Q: What chemical problem does this site pose for a binder?

A: The target, a DUF4911 domain-containing protein from Veillonellaceae, presents helices and loops where oily side chains lie among charged ones. A binder has to cover the nonpolar surface while leaving the charges with water or a polar partner.

Q: Here are the sequences, with the nanobody numbered sequentially along its chain.

Target: MLFEEYVYFQVEPSQMTLVNRITEGFDHMGVLTALNGRKGTACLRTTADTAAEARQLLRDLPIDVRFLTYAEALRESE

Starting nanobody: QVQLVESGGGLVQPGGSLRLSCAASRSISSFGLMGWYRQAPGKERESVASHLRGGYTIYADSVKGRFTISRDNAKNTVYLQMNSLKPEDTAVYYCTTIEARPSDTSWGQGTQVTVSS

The two are predicted to dock like this:
């Protein structure tokens, strides 16, 4: 189930493991779920309260993360 | 909150080296991330290097192969070894930490690094 409050994004597929390691290092980041491994589409299963912290962390690190809207994520998960 | 004090900045010629230190006011062994950001005049702050819990490191493409981040948990200190410095590395370098949640971010005061002939 993909809820609108989750944080949706794309990374280079080779960086997916790194993003997972980053998110595992912190409390309340939500579980990383790969939606399409070939496209590098994923989400963090956050709550509405934790989504902003998760976005800020991903934005601040030297990784190329493209955040997706909910509609984009549904299209890119195919 | 943790207090962070950077040191080791200065003026150095291109091709030179500097080692930055960041001393924390308490134990850093459990911190999720410790890292370095820099901000050059007229530019936005950018992440340079991060050391994650579990020993993983992340570097900006512009510094890979030249900079090395490390931790000394016994001294509550994080280091940035900067080799092969270039004029474009000139910036104020900030130490940052994130303890358990991203909202637990702390910043140091910054240390100036100037690379010029």

How much is known about this pair?

A: Every structure and binding effect here comes from computation, and none is an experimental result. The starting nanobody has no reliably predicted position on the target. Each step makes one change to the current lead, the best design so far.

Q: What does R101P do in the nanobody's CDR3?

A: Predicted binding is weaker, so the starting design stays. Proline removes a positive charge and restricts the backbone, but neither version docks convincingly, so no contact can be blamed.

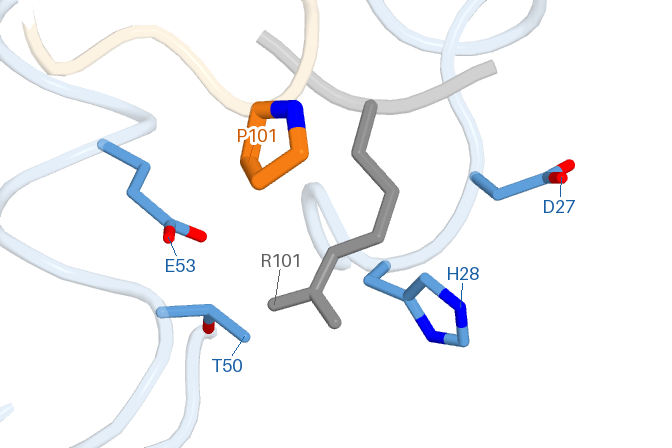
R101P near target Asp27, His28, Thr50 and Glu53, with the old side chain gray, the new one orange and target residues blue, as in all the close-ups. In every panel, a dashed line is a polar contact in that particular model; only those that persist from model to model count as bonds in the text.

Q: And A100Y, next door?

A: It is predicted to be tolerated, with no real gain, and is not kept. An aromatic ring offers much more surface than a methyl group, yet the placement remains uncertain.

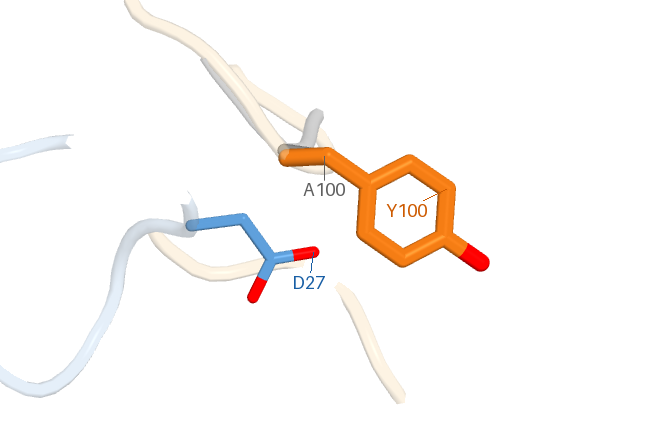
A100Y shown with target Asp27.

Q: What about G32T in CDR1?

A: This variant is expected to be a weaker binder and is dropped. Threonine permits fewer backbone shapes than glycine, which might strain the loop, though there is no dependable interface to check.

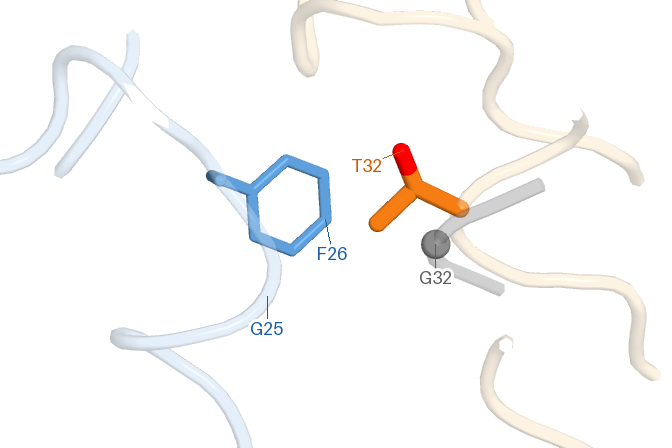
G32T shown with target Gly25 and Phe26.

Q: How does L33Q, in the same loop, fare?

A: The change is predicted to be damaging, so Leu33 stays. A polar amide replaces a hydrophobic side chain, but with both poses uncertain, the cause is unresolved.

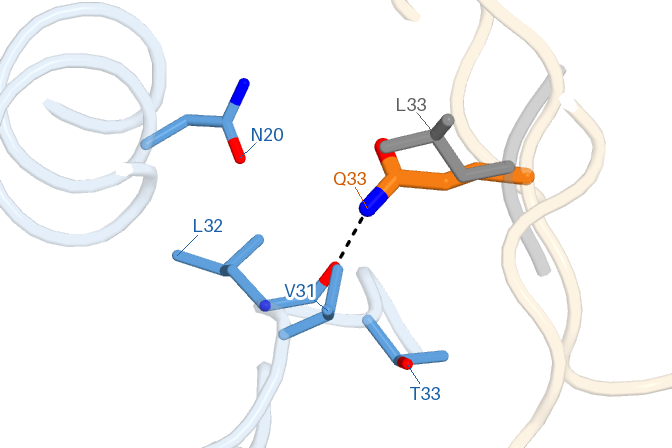
L33Q with target Asn20, Val31, Leu32 and Thr33, the old binder laid onto the new pose.

Q: What happens with Y56I in CDR2?

A: Predicted binding is stronger, and this becomes the current lead. The tyrosine version had no trustworthy pose, whereas Ile56 settles against the target's helical Leu18 and Arg21. A compact, branched hydrocarbon plausibly fits the leucine and the aliphatic stem of the arginine better than a long aromatic side chain does.

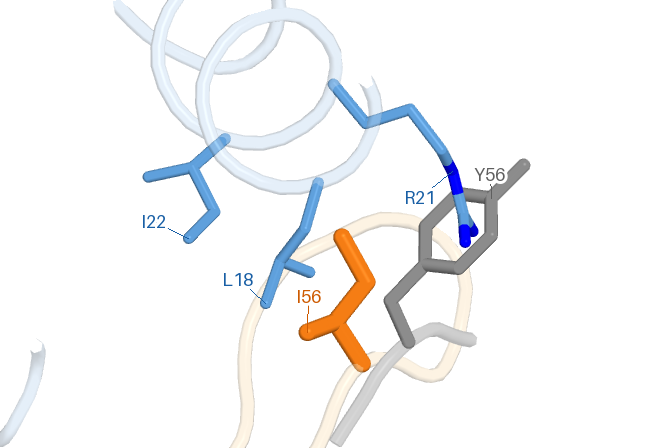
Y56I shown with target Leu18, Arg21 and Ile22.

Q: Back in CDR3, what does P102L do?

A: The variant is expected to be a much weaker binder, and proline is retained. Pro102 lies against target Phe26, Met29, Glu53 and Leu57; with leucine, the docking becomes uncertain. Since leucine is also nonpolar, proline's compact shape or its hold on the backbone probably matters.

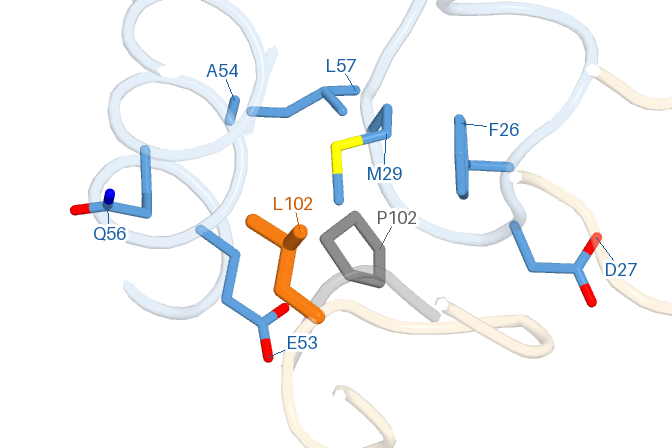
P102L shown with target Phe26, Asp27, Met29, Glu53, Ala54, Gln56 and Leu57.

Q: And D104S, further along that loop?

A: It is predicted to be severely damaging and is discarded. Asp104 has no persistent contact with the target, yet the serine variant loses its defined pose. The contacts do not explain this, although the aspartate may help shape CDR3 from within.

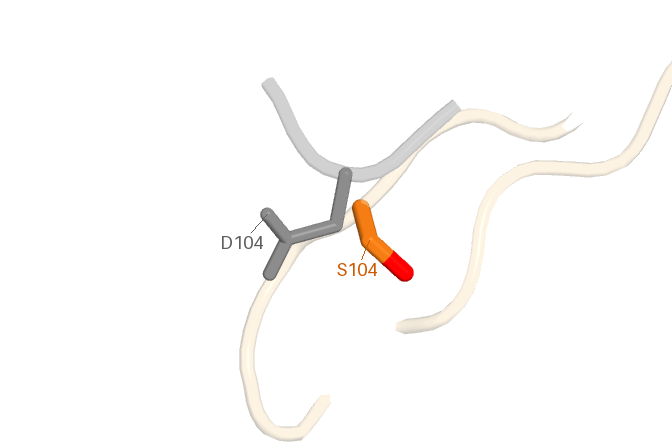
D104S, with the variant laid onto the earlier design's pose and no target residue close enough to draw.

Q: What does R101P do now that Ile56 is present?

A: Predicted binding is again weaker, so arginine stays. In the current lead, Arg101 forms a salt bridge with target Glu53 and both touches and hydrogen-bonds to target His28. Proline can supply neither polar interaction, and the variant has no reliable placement. Lost charge pairing is a likely cause here, though backbone restriction could contribute on both occasions.

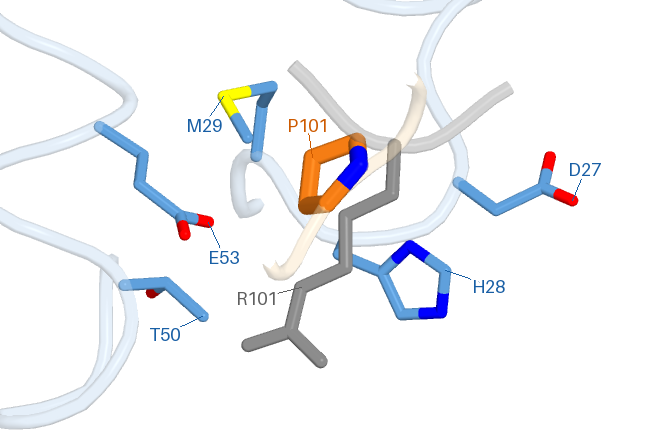
R101P shown with target Asp27, His28, Met29, Thr50 and Glu53.

Q: What comes of I58V in CDR2?

A: Predicted binding is essentially unchanged, and the current lead stands. Ile58 touches target Ile22, Pro62 and Ile63, while the shorter valine gives up Ile22. Elsewhere, gains such as a hydrogen bond from binder Tyr37 to target Asp60 come with losses, including binder Leu33 and Pro102 leaving target Phe26. These shifts may roughly cancel.

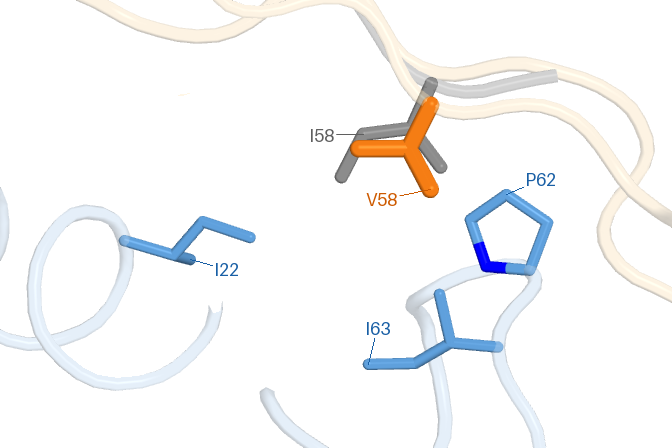
I58V shown with target Ile22, Pro62 and Ile63.

Q: And its neighbor, with Y59V?

A: This is predicted to be tolerated, without enough benefit to be adopted. Either side chain only grazes target Pro62, so the ring seems to contribute little. Some contacts shift elsewhere, with binder Pro102 trading target Phe26 for Gln56, to no clear net effect.

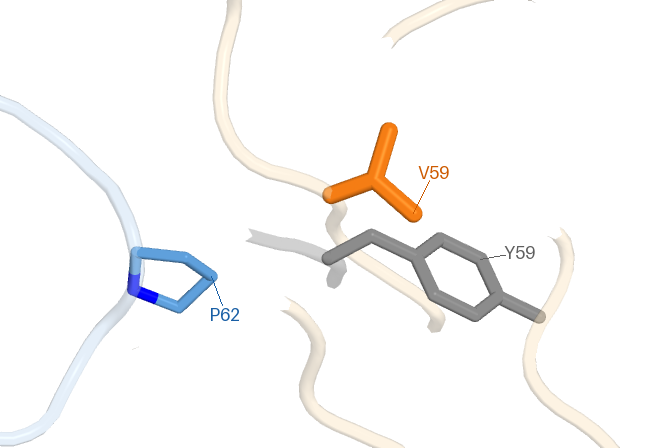
Y59V shown with target Pro62.

Q: How about I98T in CDR3?

A: A weaker binder is expected, so the change is set aside. Threonine still touches target Phe26, as isoleucine does, but a smaller, more polar side chain is probably a poorer partner for that ring. Binder Leu52 also loses target Phe26, and binder Ile58 loses target Ile63, suggesting looser hydrophobic packing.

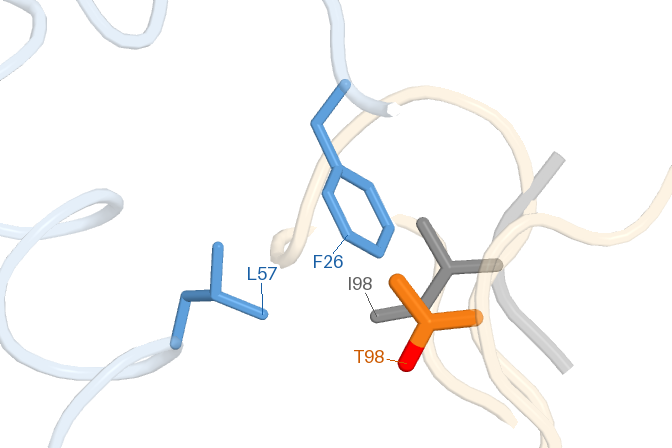
I98T shown with target Phe26 and Leu57.

Q: What about I98Y at the same position?

A: The change is predicted to be advantageous and joins the current lead. Tyrosine keeps the contact with target Phe26 and adds a hydrogen bond to target Asp60. Together with the threonine result, this suggests that the position favors a large nonpolar surface, with any hydroxyl held far enough out to reach a partner.

Binder Tyr37 also gains a bond to target Asp60, and binder Ser47 meets target Pro62, but both happen with threonine too, so they cannot alone explain the gain. It comes despite losses that include the backbone hydrogen bond between binder Ala100 and target Asp27.

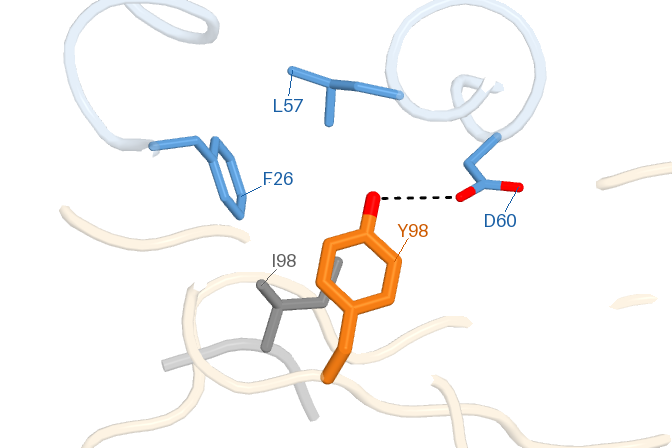
I98Y shown with target Phe26, Leu57 and Asp60.

Q: What does P102Y do in this background?

A: Predicted binding is far weaker, and Pro102 remains. The proline now rests against target Glu53, Gln56 and Leu57, whereas the tyrosine variant has no dependable pose. Both an aliphatic and an aromatic replacement fare badly, which points to limited room, a need for proline's rigidity, or both.

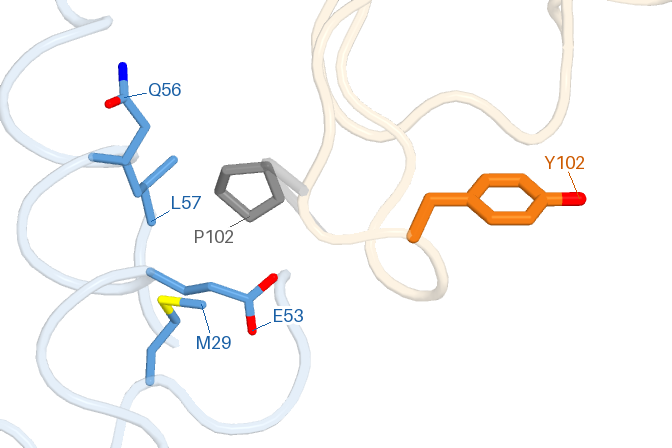
P102Y with target Met29, Glu53, Gln56 and Leu57, the variant laid onto the earlier design's pose.

Q: Returning to CDR2, what is the effect of L52W?

A: This design is expected to be a stronger binder and takes over as the current lead. Leu52 touches target Phe26 and Leu61. Tryptophan keeps those and extends to target Ile22, Leu57 and Asp60, so its broad ring system appears to fill a largely hydrophobic patch that leucine covers only partly. Binder Leu33 also comes against target Asp60. Binder Tyr98 loses its hydrogen bond to that aspartate, so the bond is evidently dispensable here.

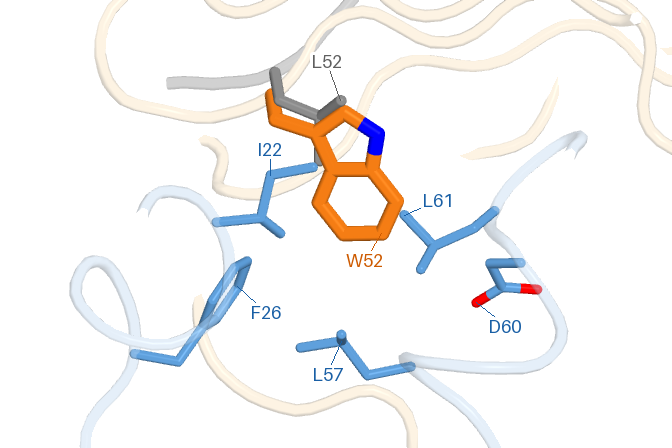
L52W shown with target Ile22, Phe26, Leu57, Asp60 and Leu61.

Q: What happens with I58V alongside Trp52 and Tyr98?

A: This time predicted binding is stronger, and valine is carried forward. Ile58 touches target Leu18, Ile22 and Pro62; valine keeps Leu18 and Pro62 but releases Ile22, while binder Pro102 loses target Leu57. Those losses do not explain an improvement. Perhaps the smaller residue eases crowding now that bulky Trp52 lies on target Ile22. A change that is neutral in one background can evidently help in another.

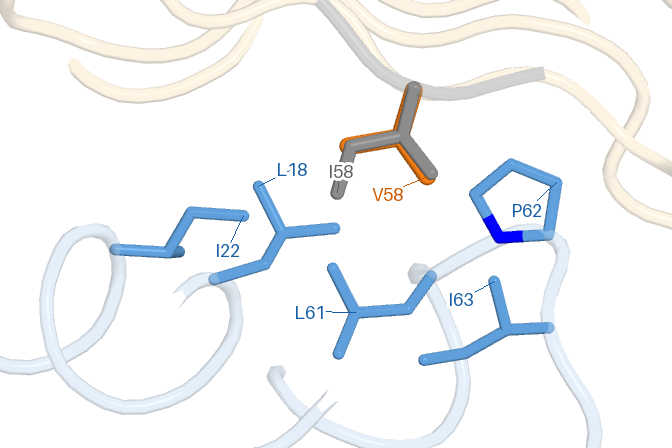
I58V shown with target Leu18, Ile22, Leu61, Pro62 and Ile63.

Q: And Y59A?

A: It is predicted to be tolerated, leaving the current lead in place. Alanine, like tyrosine, only brushes target Pro62. As with valine earlier, removing the ring makes little difference, as one would expect at the edge of an interface.

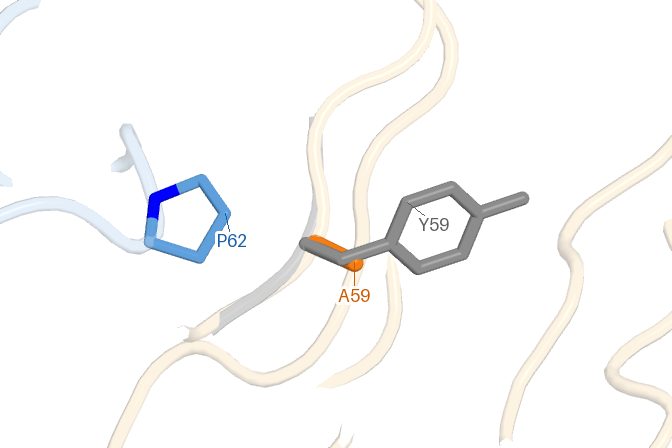
Y59A shown with target Pro62.

Q: Which design comes out best overall?

A: The one combining Y56I, I98Y, L52W and I58V. It is expected to be a much stronger binder than the starting nanobody, and its interface is modelled with confidence.

Final nanobody: QVQLVESGGGLVQPGGSLRLSCAASRSISSFGLMGWYRQAPGKERESVASHWRGGITVYADSVKGRFTISRDNAKNTVYLQMNSLKPEDTAVYYCTTYEARPSDTSWGQGTQVTVSS

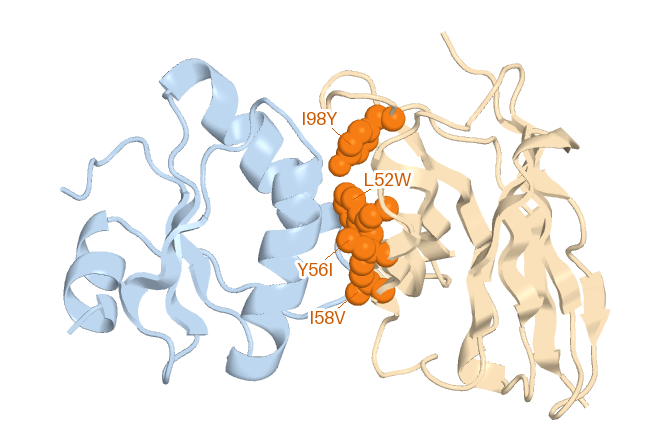
The whole final complex, with the target pale blue, the binder pale orange and side chains that differ from the start as orange spheres.

Q: So what does this target want from a binder?

A: The predictions favor a hydrophobic center with polar contacts around it. On the binder, that means a broad aromatic at position 52, covering target Ile22, Phe26, Leu57 and Leu61, and another at 98 against Phe26. Compact branched residues suit the adjoining surface: Ile56 against target Arg21 and Ile22, and, with both aromatics present, Val58 against target Leu18 and Pro62.

In CDR3, they favor Arg101 pairing with target Glu53 and Pro102 fitting against target Met29, Glu53 and Gln56. The modelled interface also has hydrogen bonds from binder Ser103 to target Glu53, from framework Tyr37 and Ser47 to target Asp60, and from binder Arg53 to the backbone of target Gly25, though no step tests those binder residues.

Binder position 59 accepts smaller side chains. The changes to avoid are bulky replacements for Pro102, proline at 101, a small polar residue at 98 and serine in place of Asp104, which seems to matter without steadily touching the target. On less certain structural evidence, the predictions also favor leaving the binder's Gly32 and Leu33 alone.